# Designing a minibinder for a Hymenobacter ABM domain

The surface covered by this minibinder is a helix and a neighbouring strand on the ABM domain-containing protein from Hymenobacter metallicola. Along the helix, nonpolar side chains are interspersed with positively charged lysines and an arginine.

The target sequence: MDSSHVQVARVVVNATKLDQYRAALKEQVETSMRIEPGVLLLYAVADKKNLTHITLMERYASEAARQAHMKAPHFLKYRATVKEMVQSVVLVETTPIVLEAKPQRSGKF

The starting binder: SEEERRRAMLERQLKTLKEVLEILLKRPARGLNLPSDDRFDMNDDEFIEYVIEKIEKVEEKLQ

Modelled complex:
Amino acid sequence: MDSSHVQVARVVVNATKLDQYRAALKEQVETSMRIEPGVLLLYAVADKKNLTHITLMERYASEAARQAHMKAPHFLKYRATVKEMVQSVVLVETTPIVLEAKPQRSGKF
Amino acid sequence: SEEERRRAMLERQLKTLKEVLEILLKRPARGLNLPSDDRFDMNDDEFIEYVIEKIEKVEEKLQ
């Protein structure tokens, strides 16, 4: 499995839409991790000093897996839902230095 | 069964795609589309047509 497809997204959310955005993002991320085997990691965090500034770290098994994610019905729902909530999105392509995580999912050993 | 799982998956996809279409069609004005210099690769009209096409393909698979 090629783990070199890592992308960072920096999102600024309209403060009046923050709760709605976080709900939509959570639903999209949880669905992706459940039903898309090519989506290996989706972490979303907010800056504690400014909750409207959100960073996502995304890891895909391949470019094809990333493209499939971008076309998945639940991702399309997220796109449509949040378009009016987001002030900016900056996508950063990355080259990994190290990719490590401990197993955290239930039921798999 | 595998056929039951496949059909359930397609039905979930269809339900979600119809929700997307509802969201897109309920925007305040048809054609009010902020031209995006950003990361969206489809304007609203293109997005609607894309979603309709995907719905039709899933419906064909469910026949």

The binder has 63 residues, so every residue numbered 70 or above belongs to the target. The binder's first helix lies across target P73, L76, K77 and A80, a loop reaches R79, and its second helix also covers L76. Each variant is built on the best design so far. All structures and binding effects here are computed, and none has been measured.

## F40W

Would the F40W variant lose its grip on the target?

Prediction: No, its grip stays about the same. In the binder's loop, tryptophan rests against target R79 just as phenylalanine does, although the binder shifts position. The larger ring offers no clear gain, so F40 stays.

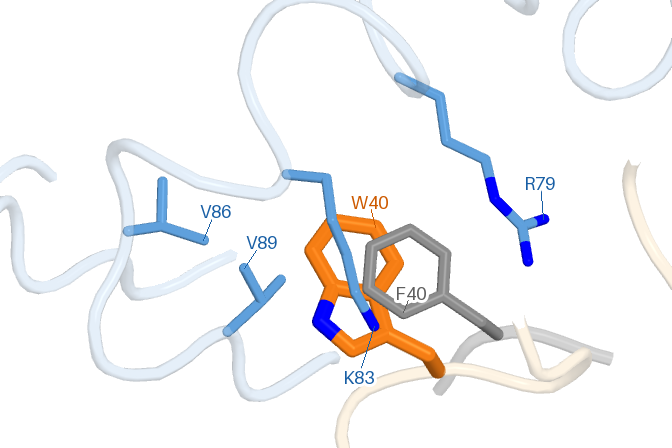
F40W near target R79, K83, V86 and V89, with the old side chain in gray, the new one in orange and target residues in blue. Only one of the repeated predictions is pictured each time, with dashes for its possible hydrogen bonds; some don't hold up in repeat predictions, and the text doesn't count them.

## F40I, F47Y and Y50H

Do F40I, F47Y and Y50H damage binding?

Prediction: They do, severely. The original aromatic rings, from the loop and second helix, together cover target L76, R79 and A80. The variant cannot be placed reliably on the target and is dropped. Removing one ring and making the others more polar may spoil that nonpolar cover.

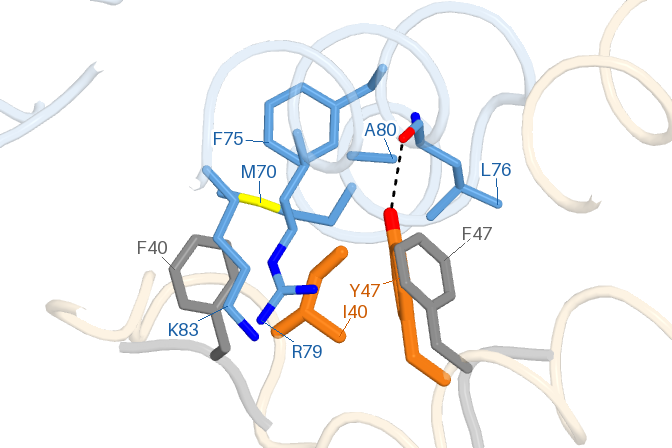
F47Y and F40I beside target F75, L76, R79 and A80.

## L17D, V20Y and R39F

What happens when the binder carries L17D, V20Y and R39F?

Prediction: Binding probably deteriorates sharply. Originally, first-helix L17 touches target P73 and V20 meets L76 and K77, while loop residue R39 grazes L91. No convincing bound arrangement remains. A charge beside proline or a bulky ring in valine's place could be responsible, and the variant is set aside.

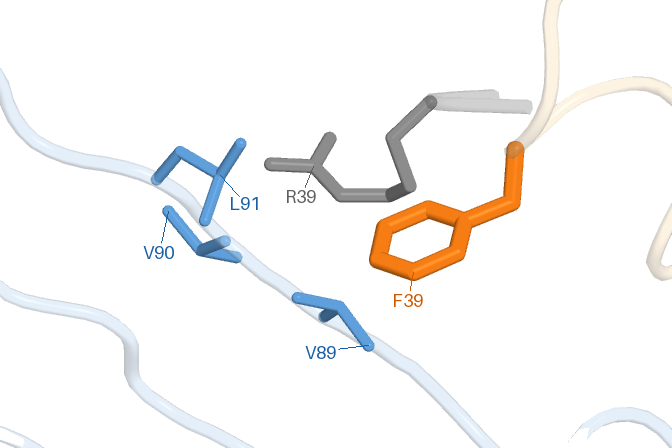
R39F near target V89, V90 and L91, with the variant overlaid on the earlier design's pose.

## L24K, F40M and K54P

Do L24K, F40M and K54P make this a weaker binder?

Prediction: Yes, a weaker one. Position 24 lets go of target A80, and position 54 loses both L76 and a hydrogen bond to the K71 backbone. Proline may also distort the second helix. The binder shifts, with M40 reaching beyond R79 to Y78, V82, K83 and V89. New salt bridges form, but D44's bridge to K83 breaks and F47 leaves L76 and A80. The trade is not kept.

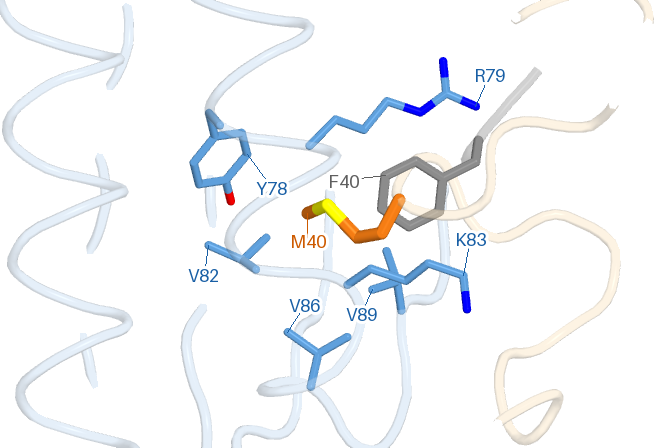
F40M among target Y78, R79, V82, K83 and V89, with the old binder overlaid on the new pose.

## E19V, I23Y and R27K

Would E19V, I23Y and R27K loosen the binder's hold?

Prediction: Yes, greatly. These first-helix replacements remove the acid paired with target K77 and put a large ring where I23 meets A80, while keeping a positive charge near K83. Either of the first two might explain why the model finds no dependable fit. None is carried forward.

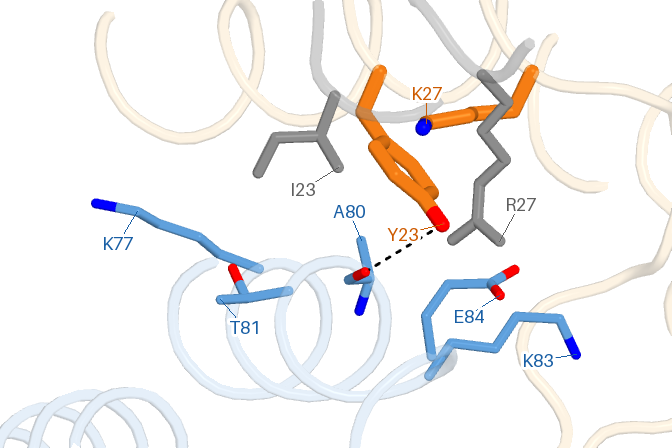
I23Y and R27K near target K77, A80, K83 and E84.

## Q13I, L24K and D41R

Is binding harmed by Q13I, L24K and D41R?

Prediction: It is; binding suffers. Position 13 still touches target P73, while loop position 41 loses its faint contact with R79. K24 retains leucine's contact with A80 but brings a positive charge close to K83, and F47 slips off A80. Repulsion plausibly contributes, and the variant is discarded.

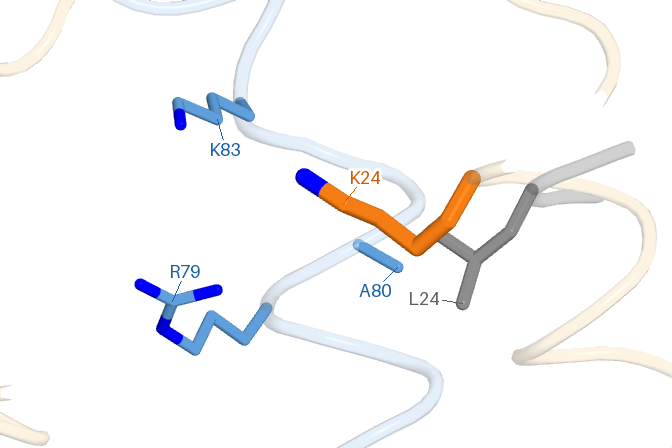
L24K beside target R79, A80 and K83.

## L32R, E49R and Q63R

How does binding respond to L32R, E49R and Q63R?

Prediction: It probably stays level. These positions, in the loop, the second helix and the chain's end, make no lasting target contact before or after. That may be why the extra positive charge is tolerated. The starting binder remains the best design so far.

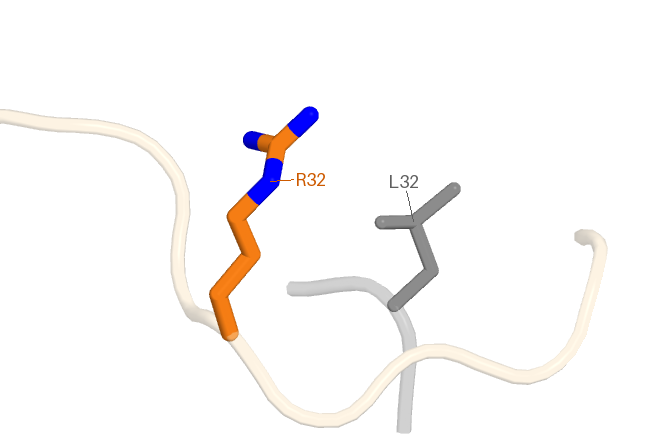
L32R, with the old binder overlaid on the new pose and no target residue close enough to draw.

## T16H

Does T16H weaken the binder?

Prediction: Yes, drastically. T16, on the first helix, nestles against target P73 and K77. With histidine there, the binder has no reliable placement, suggesting that the ring fits poorly where the helices meet. Threonine stays.

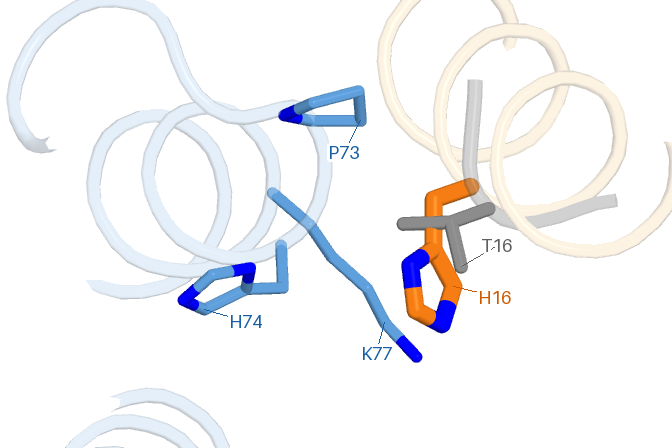
T16H near target P73, H74 and K77.

## I23E, R27L and F40Y

Would a variant with I23E, R27L and F40Y lose grip?

Prediction: Yes, a great deal. The replacements remove a positive charge near target K83, but also put an acid at the nonpolar contact with A80 and add a hydroxyl to the ring against R79. The added polarity may be costly, though without a trustworthy complex the cause is uncertain. The variant is dropped.

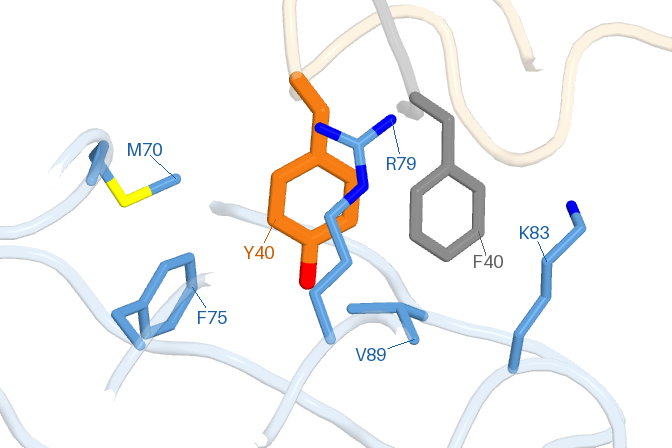
F40Y among target M70, F75, R79, K83 and V89.

## Q13N, V20T and L24E

Do Q13N, V20T and L24E damage binding?

Prediction: They don't; binding improves. On the first helix, N13 keeps the contact with target P73. T20, similar in shape to valine, still meets L76 and K77 and adds a hydrogen bond to the K77 backbone. E24 stays against A80 and gains a salt bridge to K83, although F47 loses A80.

The new polar contacts are plausible reasons, but no single replacement can take the credit. This becomes the best design so far.

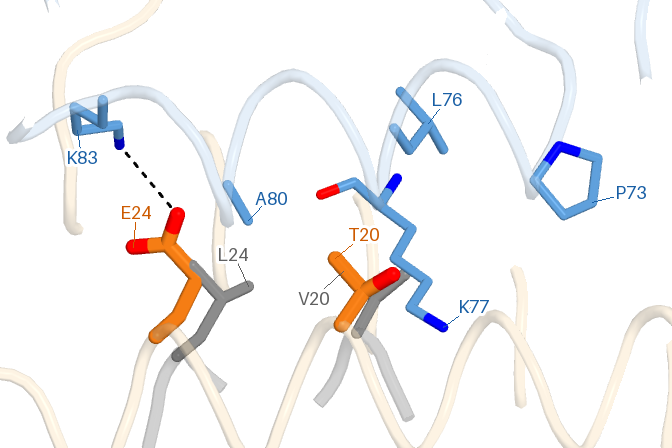
V20T and L24E beside target L76, K77, A80 and K83.

## E19K, R39H and F47L

What happens to binding with E19K, R39H and F47L?

Prediction: It probably falls steeply. K19 only grazes target K77, where glutamate forms a salt bridge. Position 39 trades M70 and L91 for V89 and V90, hydrogen bonding to the V89 backbone, while L47 retains L76 and R79. The bridge from E24 to K83 also disappears. Lost charge pairing is a likely cause, and the variant is not kept.

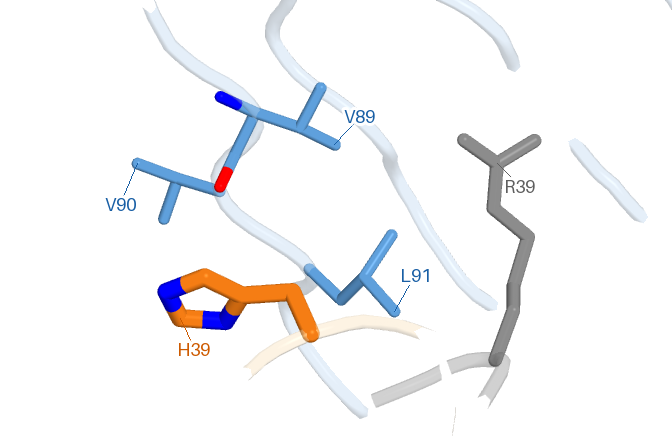
R39H near target V89, V90 and L91, with the old binder overlaid on the new pose.

## P28K, I52R and K54A

Is the binder weaker with P28K, I52R and K54A?

Prediction: Not weaker; stronger, in fact. Positions 28 and 52, on the first and second helices, have no steady target contact in either design. A54 gives up lysine's contacts with target K71 and L76, while binder R39 gains V89 and loses M70. The contacts do not explain the gain, but all three replacements carry forward.

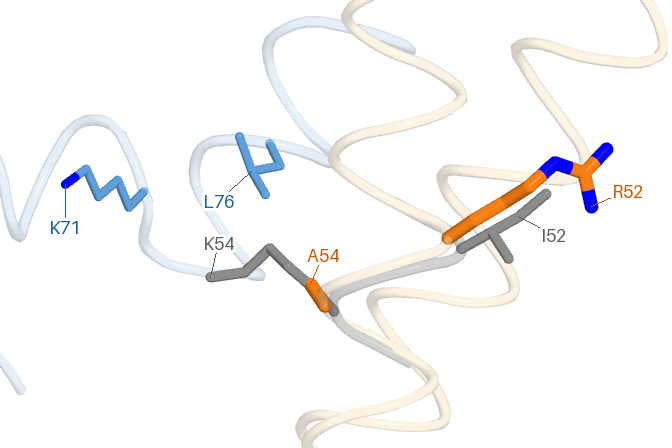
K54A and I52R, shown with target K71 and L76.

## T20V, R39F and Y50F

Would T20V, R39F and Y50F loosen the grip?

Prediction: No, it stays about the same. V20 preserves the packing but loses the hydrogen bond to target K77. F39 extends beyond V89 to M70, F75, Y78 and R79, and F50 covers L76 as tyrosine does. Gains and losses may cancel, and the best design so far is unchanged.

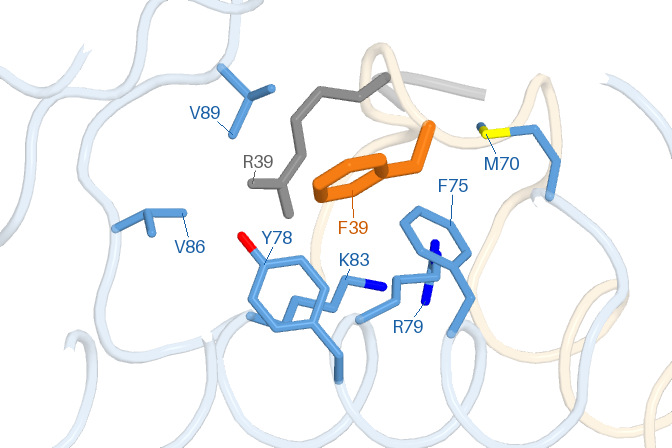
R39F among target M70, F75, Y78, R79 and V89.

## T20D

Does T20D hurt binding?

Prediction: It does, badly. Threonine fits against target L76 and K77 and bonds to the K77 backbone, whereas the aspartate variant finds no convincing position. Despite the nearby lysine, this site seems to suit a compact, uncharged side chain. T20 stays.

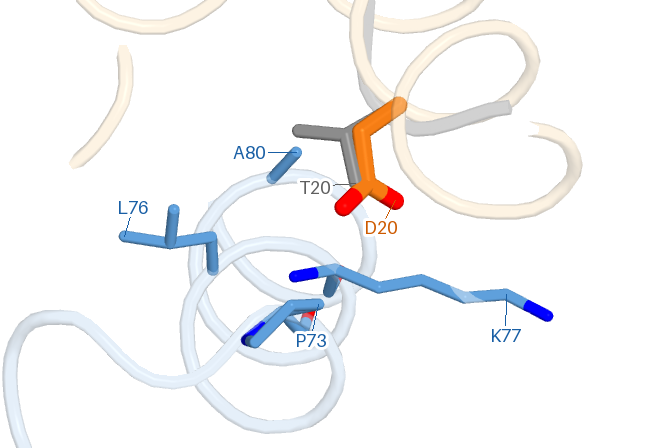
T20D near target P73, L76, K77 and A80, with the variant overlaid on the earlier design's pose.

## R39M

What does R39M do to binding?

Prediction: Binding probably improves. Where arginine touches target V89, methionine reaches F75, V89 and L91, a nonpolar patch that likely suits its flexible, uncharged chain.

Other contacts rearrange too. Binder E24 pairs with R79, D37 replaces D44 as a partner for K83, and the P35 backbone hydrogen bonds to K83. R27's positive charge no longer sits close to that lysine. M39 joins the best design so far.

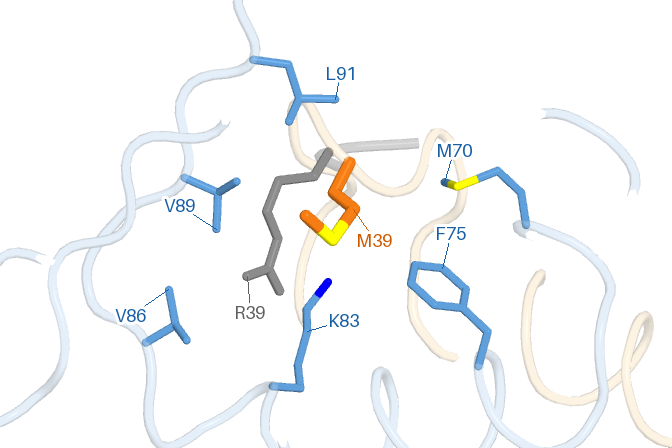
R39M beside target F75, K83, V89 and L91.

## E19Y

Does E19Y make a weaker binder?

Prediction: Yes, a much weaker one. Tyrosine leans against target K77 but cannot reproduce glutamate's salt bridge. The bridges from E24 to R79 and D37 to K83 vanish as well. Packing apparently cannot substitute for charge here, so E19 stays.

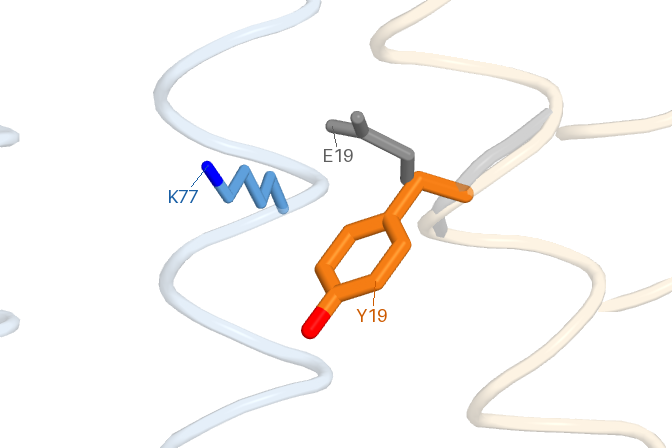
E19Y beside target K77.

## M39G

Would the M39G variant lose grip?

Prediction: Yes, its grip loosens. Glycine loses target F75 and only skims V89 and L91, and the surrounding contacts gained with methionine revert. Lost packing, perhaps with a floppier loop, would account for this. M39 is retained.

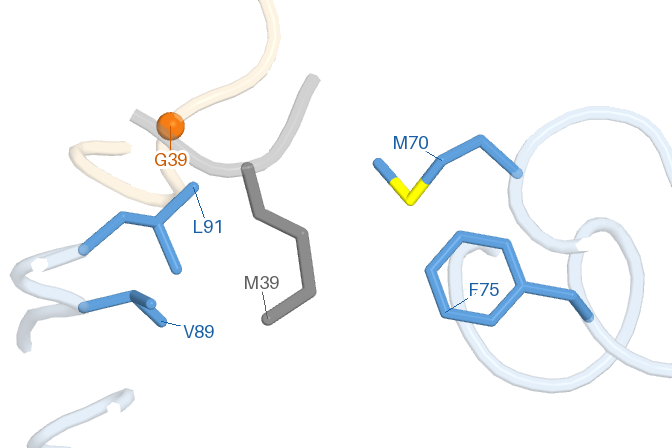
M39G near target M70, F75, V89 and L91.

## The design with Q13N, V20T, L24E, P28K, R39M, I52R and K54A

The best design overall is predicted to bind far better than the start, and its interface is modelled with confidence.

Its sequence: SEEERRRAMLERNLKTLKETLEIELKRKARGLNLPSDDMFDMNDDEFIEYVREAIEKVEEKLQ

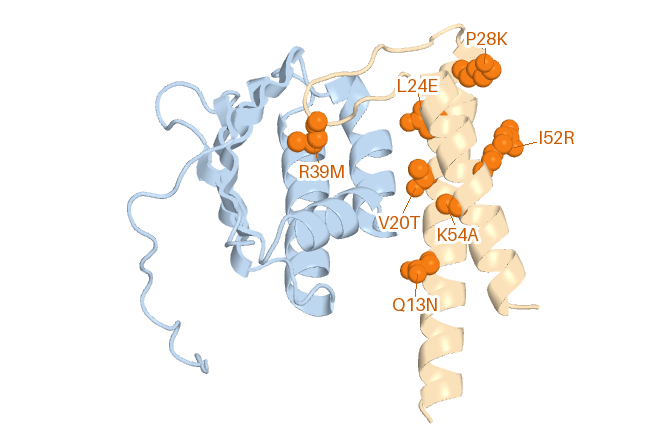
The final complex, with the target in pale blue, the binder in pale orange and side chains that differ from the start as orange spheres.

## What this target wants from a binder

The predictions favor close packing along the target helix. Binder N13, T16 and L17 meet P73, T20 meets L76 and K77, and I23 covers A80. The aromatic F40, F47 and Y50 together cover F75, L76 and R79. At loop position 39, methionine against F75, V89 and L91 does better than arginine or glycine.

Around that core, they favor complementary charges: binder E19 with target K77, E24 with R79, D37 with K83, and R27 and R30 with E84. The evidence is strongest for E19, since every variant that replaces it fares far worse.

The models argue against histidine at 16, aspartate at 20 and glycine at 39. Lysine at 24 and bulky or acidic replacements at 23 also look unfavorable, though they appear only in combination. Overall, the predictions favor compact, uncharged residues where the helices meet, nonpolar side chains over the hydrophobic patches, and acids facing the target's positive charges.